The target is a DZANK-type domain-containing protein from a Thermoprotei archaeon.

Target sequence: MGEDALNYSSNVIAEFLAKLTGVEWTFVSLREEVAGNASQKLLALRPKLVELINNAKSISGEMGGKGVKSISLWMEDGKVLRIALDEGGVIVVKHEFKADSEVARAISTLLSPKVIKCSNCGLDLKLAYNRCTSCLSILPFITDMCPFCGLDLAVKKCPSCNVSVYSDGSRVPLLFKKSYARFRRIEV

Starting minibinder sequence: GEEEEEFRPFFIGSPVFLVSNGDDVTLAVSPPSKKGDPDFPFPPVTLSQLKEGFKEALKTPMSPRLRELIEKILDNLDEIQEAVEEES

The two are predicted to dock like this:
């Protein structure tokens, strides 16, 4: 079981989130590790942040709802404070409203890395720390394009069978390259 | 594809709602308002508006357990607001 190999450290999570467009600051406190560029005063607030989310979970349960993983608040300066709870701790991000869905998706991806399978041979294409070969930003691996510099990451080779695959593990067709895309549409 | 994300308002008490899309929750003060997006009805509210909404909800009948939970949230929001304002 490689469960520990799939847990990103607080430093990796904080580094990725801080580079998203519109993020003002982060505070990441997971598994006894603290990272981010928020002030140290947020460390003392950690128990209250956990209590807030747990109280929201209890309210949701009283009303027959599903769980709560995060809470977002619209601050007086027009920005959003997002508080996400995981079994290992808390992630807090302050960001511009326009970034809200992107930040939420990034947190979900970072806390629950997907195992992607090669569609040709079935190999688990395990998620690991990876960096963009252009800008060196840490990537959560499930992306077709570097979110920081735009490098196209959509195609890679399976290390077991050497077939070209998209980032979701699906096979790149032998007859469907960019240079052949116009021909295929015409023939069909 | 077959399943879209759900936004489900959960009444805490008028006028305060929890709005969920499955994994995320937004605390909100107003009922759904936008035509064309009934599953994402709540704009974000300011922290001050949220606190006033919780105080107004406490004026309505509710279970003792729900009242206790709302009062605990109100106790924590002042500390959270102060700490976050210092980061700005």
């Amino acid at each position: 079981m490689g469960e520990d190999a799939l847990n990103y450290s607080s430093n990796v999570i904080a580094e990725f989130l801080a580079k998203l467009t519109g993020v003002e600051w982060t505070f990441v406190s997971l598994r006894e590790e603290v990272a981010g560029n928020a002030s140290q005063k947020l460390l003392a607030l950690r128990p209250k942040l956990v209590e807030l989310i747990n109280n929201a979970k209890s309210i949701s349960g009283e009303m027959g709802g599903k769980g709560v993983k995060s809470i977002s608040l619209w601050m007086e300066d027009g920005k959003v404070l997002r508080i996400a709870l995981d079994e290992g701790g808390v992630i807090v991000v302050k960001h511009e409203f326009k970034a809200d869905s992107e930040v939420a998706r990034a947190i979900s991806t970072l806390l629950s890395p997907k195992v992607i399978k090669c569609s040709n041979c079935g190999l688990d294409l395990k998620l690991a720390y990876n960096r963009c070969t252009s800008c060196l930003s840490i990537l959560p691996f499930i992306t077709d394009m570097c979110p920081f510099c735009g490098l196209d990451l959509a195609v890679k080779k399976c290390p077991s069978c050497n077939v070209s695959v998209y980032s979701d593990g699906s096979r790149v067709p032998l007859l469907f390259k960019k240079s052949y895309a116009r021909f295929r549409r015409i023939e069909v | 594809g077959e399943e879209e994300e759900e936004f489900r308002p959960f009444f805490i008490g008028s006028p305060v709602f929890l709005v969920s899309n499955g994994d995320d929750v937004t605390l909100a003060v107003s009922p759904p308002s936008k035509k064309g997006d009934p599953d994402f009805p709540f704009p974000p509210v300011t922290l001050s508006q949220l606190k006033e909404g919780f105080k107004e909800a406490l004026k309505t009948p509710m279970s003792p357990r729900l009242r206790e939970l709302i009062e605990k949230i109100l106790d924590n929001l002042d500390e959270i607001q102060e700490a976050v304002e210092e980061e700005s």

Every structure and every effect on binding described here was computed by a structure prediction model, not measured.

The first mutant was D23E, in a binder loop where Asp23 lay against the target's Lys69, forming both a backbone hydrogen bond and a salt bridge with it. Given this substitution, the model expected binding to be essentially unaltered. Glu23 kept the same interactions, so the extra methylene was apparently easy to accommodate. Elsewhere, the binder's Asn76 picked up contacts with the target's Leu52 and Asn55, to no evident benefit. The starting design remained the parent, the best design so far and the basis for the next mutant.

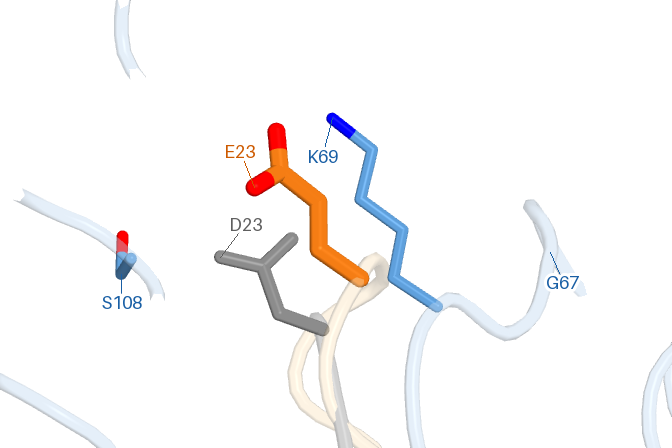
D23E near the target's Gly67 and Lys69, with the old side chain in gray, the new one in orange and target residues in blue. Each close-up shows one of several predicted models, with close polar atoms joined by dashes; the description keeps to bonds found in a majority of the models.

R65Q changed an arginine in the binder's second helix that rested against the target's Glu62. According to the structural model, the substitution left binding about where it was. Gln65 could not be placed with confidence, so its contacts were uncertain, but the positive charge seemed dispensable. The parent was kept.

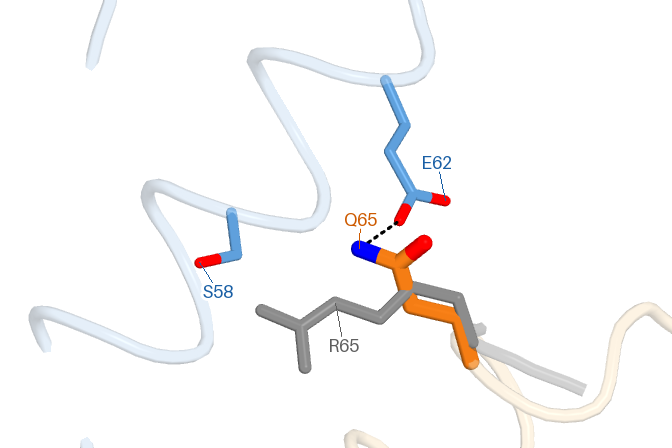
R65Q beside the target's Ser58 and Glu62.

In the binder's third strand, Asp24 hydrogen-bonded to the target's Ser70 and formed a salt bridge with its Arg82. Introducing D24H brought an improvement in predicted binding. His24 lay against Ser70 and hydrogen-bonded to Arg82. The imidazole may have suited this spot because it offered a flat surface to the target's strand while remaining a polar partner for the arginine. The binder's Asn76 again engaged the target's Leu52 and Asn55, though that had not been enough to help D23E. This mutant became the parent.

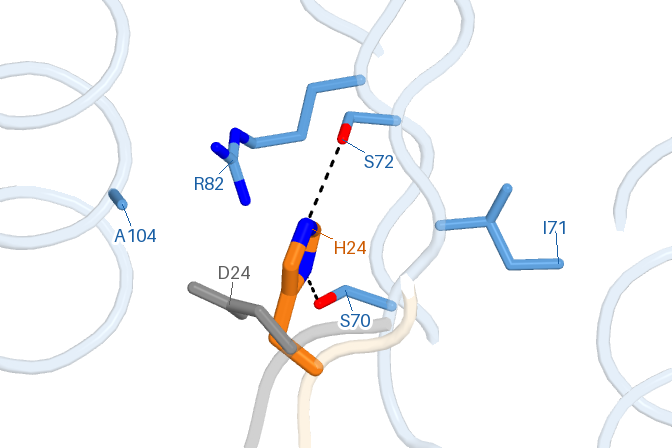
D24H among the target's Ser70, Ile71, Ser72 and Arg82.

Next came T46P, in the loop just before the binder's first helix, where Thr46 touched the target's Glu76 and hydrogen-bonded to it. The prediction was that proline made the binder more potent than the parent. Pro46 still leaned on Glu76, but without the hydrogen bond, suggesting that the threonine hydroxyl had contributed little. The contacts did not explain the gain itself. T46P was carried forward along with D24H.

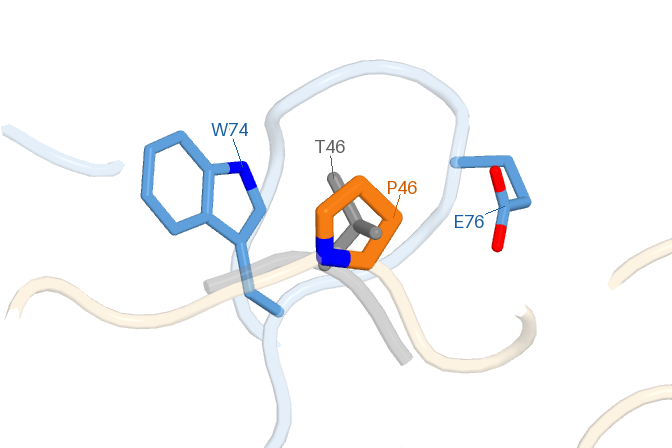
T46P next to the target's Trp74 and Glu76.

I80T altered the binder's second helix where Ile80 nestled among the target's Leu45, Leu49 and Leu52. Predicted affinity showed a large decline from the parent. Thr80 reached only Leu49, and new contacts from the binder's Ile12 to the target's Met63, and from its Leu18 to the target's Ser60, did not compensate. Threonine is branched like isoleucine but smaller and polar, so it probably left this leucine patch underfilled while putting a hydroxyl in greasy surroundings. The substitution was dropped.

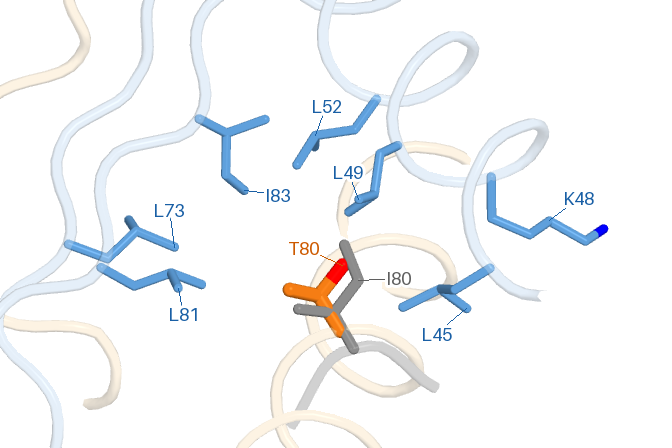
I80T facing the target's Leu45, Leu49 and Leu52.

One helical turn earlier, the binder's Leu77 made contact with the target's Leu73. Given L77F, the model expected diminished binding. Phe77 lost that contact and only grazed the target's Leu52. Since both side chains are hydrophobic, shape was the likely problem: a broad, rigid ring may not have fitted where the branched leucine did. Leu77 stayed.

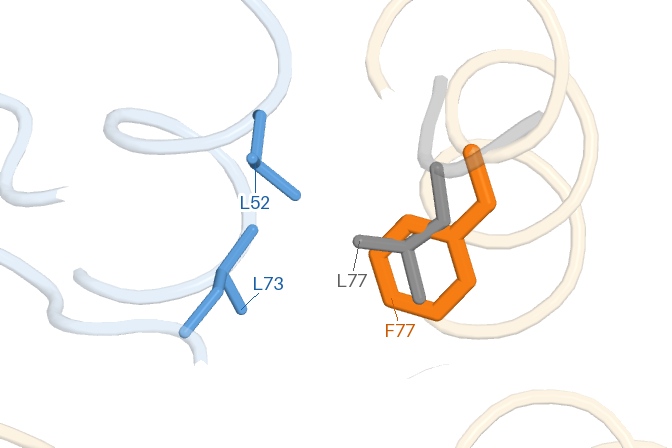
L77F with the target's Leu52 and Leu73.

S20Q lengthened a residue in the binder's second strand, where Ser20 had no consistent contact with the target. According to the structural model, this greatly increased binding. Gln20 hydrogen-bonded to the target's Ser60 and to the backbone of Lys66 and Gly67 in the adjoining loop. Glutamine apparently spanned a gap that serine could not, with an amide able to both donate and accept hydrogen bonds. The binder's His24 also settled against the target's Ser70 and Ile71 and gained a hydrogen bond to Ser72, which may have contributed. The new parent carried S20Q, D24H and T46P.

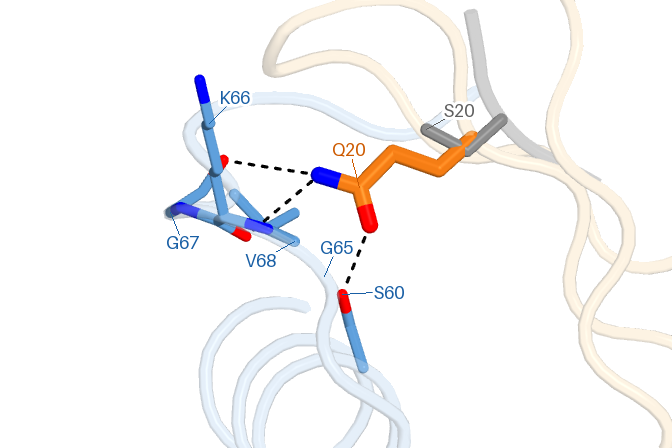
S20Q alongside the target's Ser60 and the loop from Gly65 to Val68.

The binder's Pro44, a loop residue, sat against the target's Trp74. Introducing P44W produced no real shift in predicted binding. Trp44 spread across the target's Ser72, Trp74, Val80 and Phe97, and a salt bridge appeared between the binder's Asp75 and the target's Lys48. The contacts did not explain why this broader footprint earned nothing, and the parent stood.

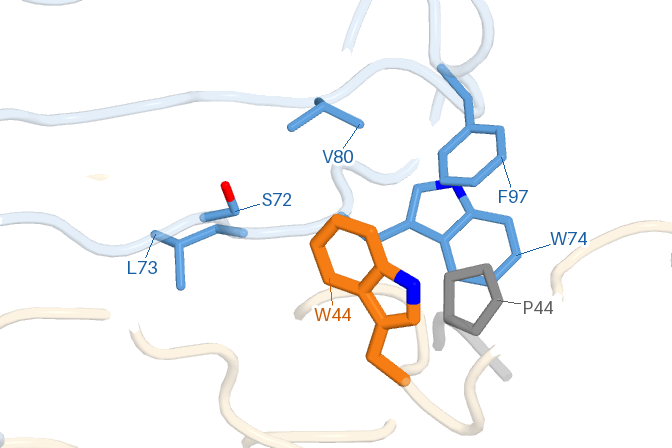
P44W with the target's Ser72, Trp74, Val80 and Phe97.

L69M was in the binder's second helix, where Leu69 lay along the target's Asn55, Ser58 and Ile59. The mutant was predicted to be about as potent as the parent. Met69 retained Ser58 and Ile59 but lost touch with Asn55, and the binder's Asn76 lost its hydrogen bond to that same asparagine. A flexible hydrophobic chain seemed to cover Ile59 well enough, with the Asn55 contacts mattering little. The substitution was not adopted.

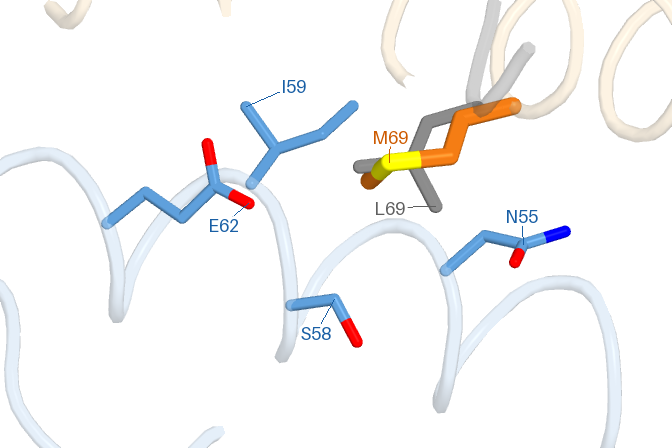
L69M along the target's Asn55, Ser58 and Ile59.

E79K reversed a charge on the same helix, where the binder's Glu79 ran beside the target's Lys48 and formed a salt bridge with it. For predicted affinity, there was no appreciable departure from the parent. Lys79 still touched Lys48, which now paired with the binder's Asp75. That neighbouring acid may have stood in for the glutamate, or the ion pair may simply have been worth little. The parent was unchanged.

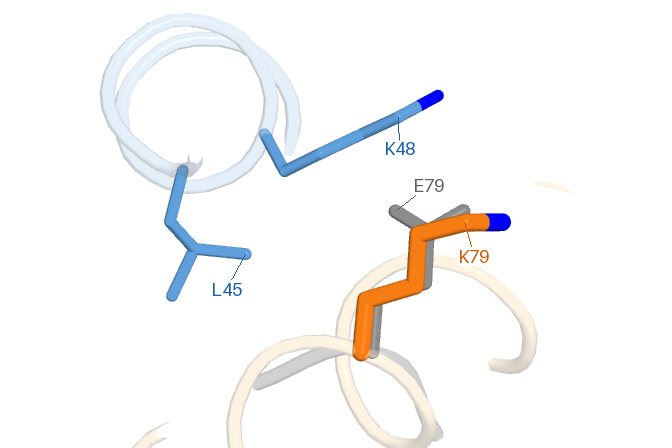
E79K near the target's Leu45 and Lys48.

In the binder's first strand, Ile12 rested on the target's Ile59. Given I12V, the model expected much the same binding. Val12, one carbon smaller, merely brushed the target's Ile59 and Met63, and the salt bridge from the binder's Asp75 to the target's Lys48 appeared again. The binder's Leu18, Leu66 and Leu69 also surrounded Ile59 in the parent, which may have made the trimming tolerable. Ile12 was retained.

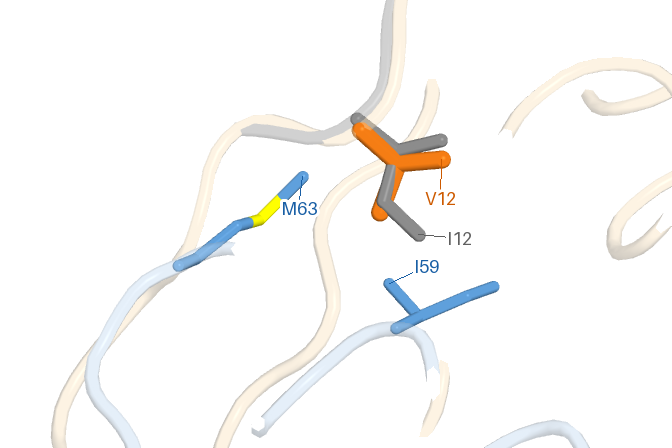
I12V opposite the target's Ile59 and Met63.

S48Y placed an aromatic ring near the start of the binder's first helix, where Ser48 hydrogen-bonded to the target's Glu76 through both backbone and side chain. According to the structural model, binding was essentially unaffected. Tyr48 kept only the backbone bond, while far away the binder's Ser88 gained a hydrogen bond to the target's Glu24. The serine hydroxyl therefore looked expendable, and the parent stayed as it was.

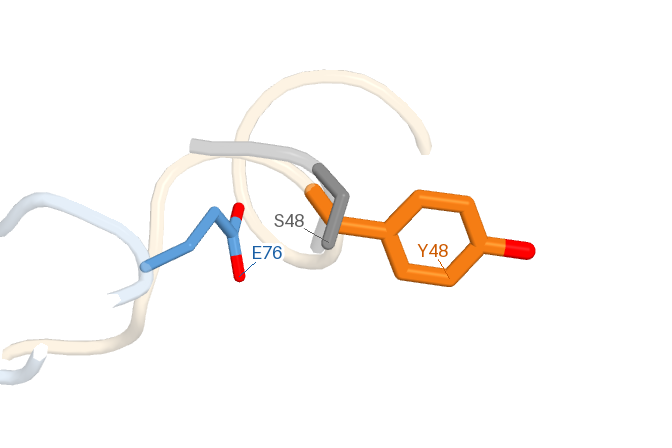
S48Y beside the target's Glu76.

D23R returned to the binder's Asp23, which in the current parent touched the target's Lys69 and made backbone hydrogen bonds with Lys69 and Ser70, but no longer formed a salt bridge. Introducing the arginine left predicted binding roughly level. Arg23 preserved all of those contacts despite its opposite charge. Together with D23E, this suggested that the position worked mainly through backbone pairing, which any of these residues could supply. The mutant was set aside.

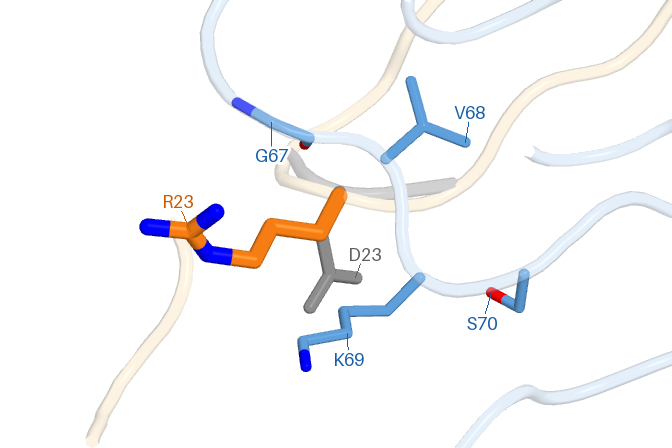
D23R along the target's Gly67, Val68, Lys69 and Ser70.

P44K put a long, charged side chain where the binder's Pro44 met the target's Trp74. The model rated this mutant about equal in potency to the parent. Lys44 lay against the target's Trp74 and Phe97, and the binder's Phe42 came into contact with the target's Ser72, Trp74 and Val80. Proline, tryptophan and lysine all offer some nonpolar surface to Trp74, and perhaps no more was needed. Pro44 remained.

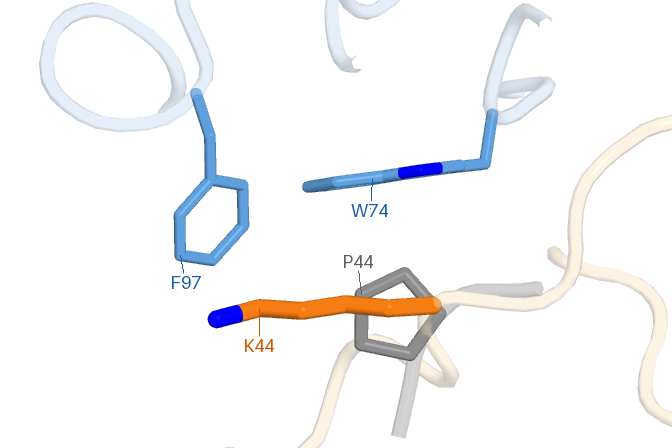
P44K with the target's Trp74 and Phe97.

Q20E exchanged an amide for a carboxylate at the binder's Gln20, which hydrogen-bonded to the target's Ser60 and the backbone of Lys66 and Gly67. Predicted affinity declined from that of the parent. Glu20 held on to Ser60 and the Lys66 backbone and touched Gly65, but the bond to Gly67 was gone. The binder's Arg8 also ended up near the target's Lys66, a potentially repulsive pairing. Glutamate has glutamine's reach but, when charged, cannot donate a hydrogen bond and is costlier to shield from water, so length alone was apparently insufficient. Gln20 was kept.

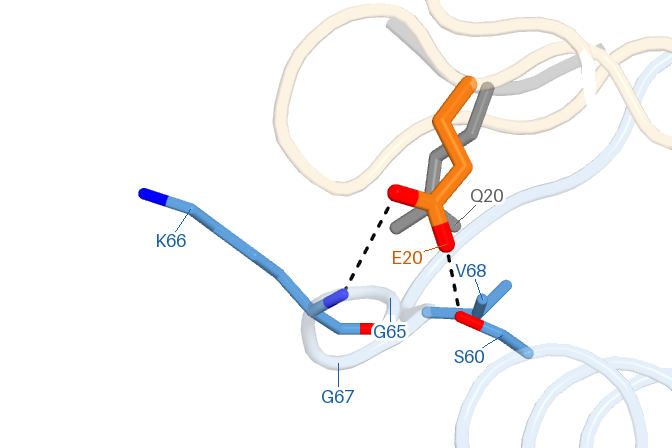
Q20E facing the target's Ser60, Gly65, Lys66 and Gly67.

S48N revisited the binder's Ser48, with its backbone and side-chain hydrogen bonds to the target's Glu76. Given asparagine here, the model expected no meaningful change in binding. Asn48 kept the backbone bond and rested against Glu76 without a side-chain hydrogen bond. As with tyrosine, the main chain seemed to provide what mattered. The parent was retained.

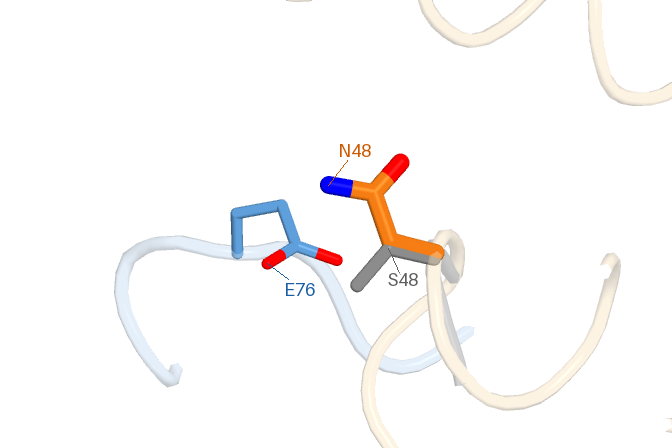
S48N next to the target's Glu76.

P46R replaced the binder's Pro46, which leaned on the target's Glu76. According to the structural model, binding stayed about the same. Arg46 stretched across the target's Trp74, Glu76 and Gly78 and hydrogen-bonded to the Glu76 backbone, without forming a salt bridge. Since arginine matched proline, the rigid ring was evidently not the only way to improve on threonine, although the two may have done so for different reasons. The substitution was not carried forward.

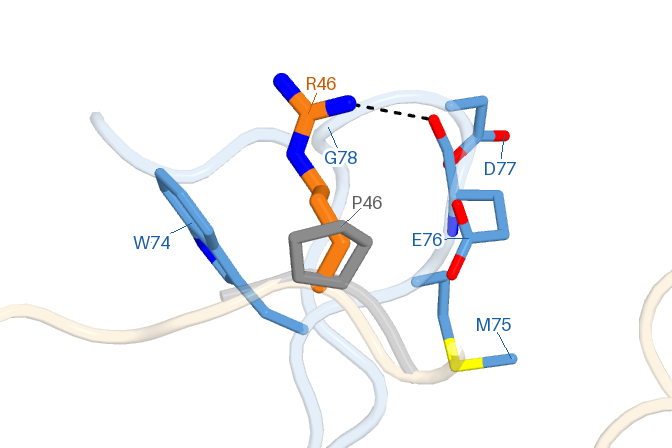
P46R beside the target's Trp74, Glu76 and Gly78.

The best design overall combined S20Q, D24H and T46P. Its predicted binding was far better than that of the starting design, and its interface was modelled with confidence.

Final minibinder sequence: GEEEEEFRPFFIGSPVFLVQNGDHVTLAVSPPSKKGDPDFPFPPVPLSQLKEGFKEALKTPMSPRLRELIEKILDNLDEIQEAVEEES

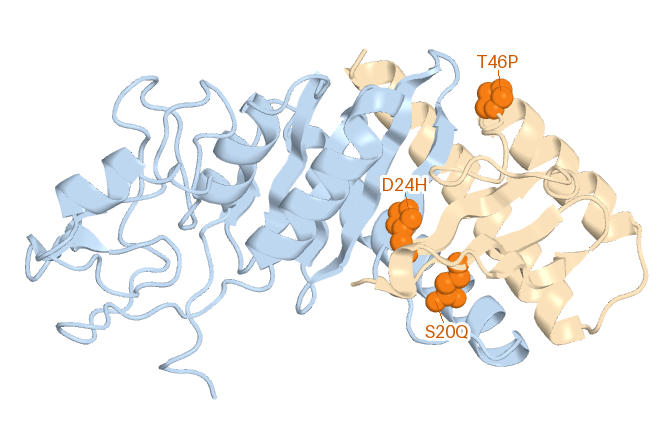
The final complex, with the target in pale blue, the binder in pale orange and the side chains changed by S20Q, D24H and T46P as orange spheres.

Against this target, the predictions favored a closely fitted hydrophobic contact and well-placed polar groups. The binder's second helix did best with aliphatic side chains, Ile80 against the target's Leu45, Leu49 and Leu52, and Leu77 against its Leu52 and Leu73. At binder position 20, the model favored glutamine's long, neutral amide, reaching the target's Ser60 and the backbone of Lys66 and Gly67. At position 24 it preferred histidine to aspartate, lying along the target's Ser70 to Ser72 and bonding to Arg82, and at position 46 proline or arginine over threonine beside the target's Glu76.

Backbone hydrogen bonds also held the modelled interface together, from binder residues 23 and 25 to the target's Lys69, Ser70 and Ser72, and from residues 47 and 48 to its Trp74 and Glu76. The side chains tried at binder positions 12, 23, 44, 48, 65, 69 and 79 made little predicted difference, even when they reversed a charge or added contact surface. What the predictions argued against was a small polar residue at 80, an aromatic ring at 77, and a side chain at 20 that was either too short or acidic.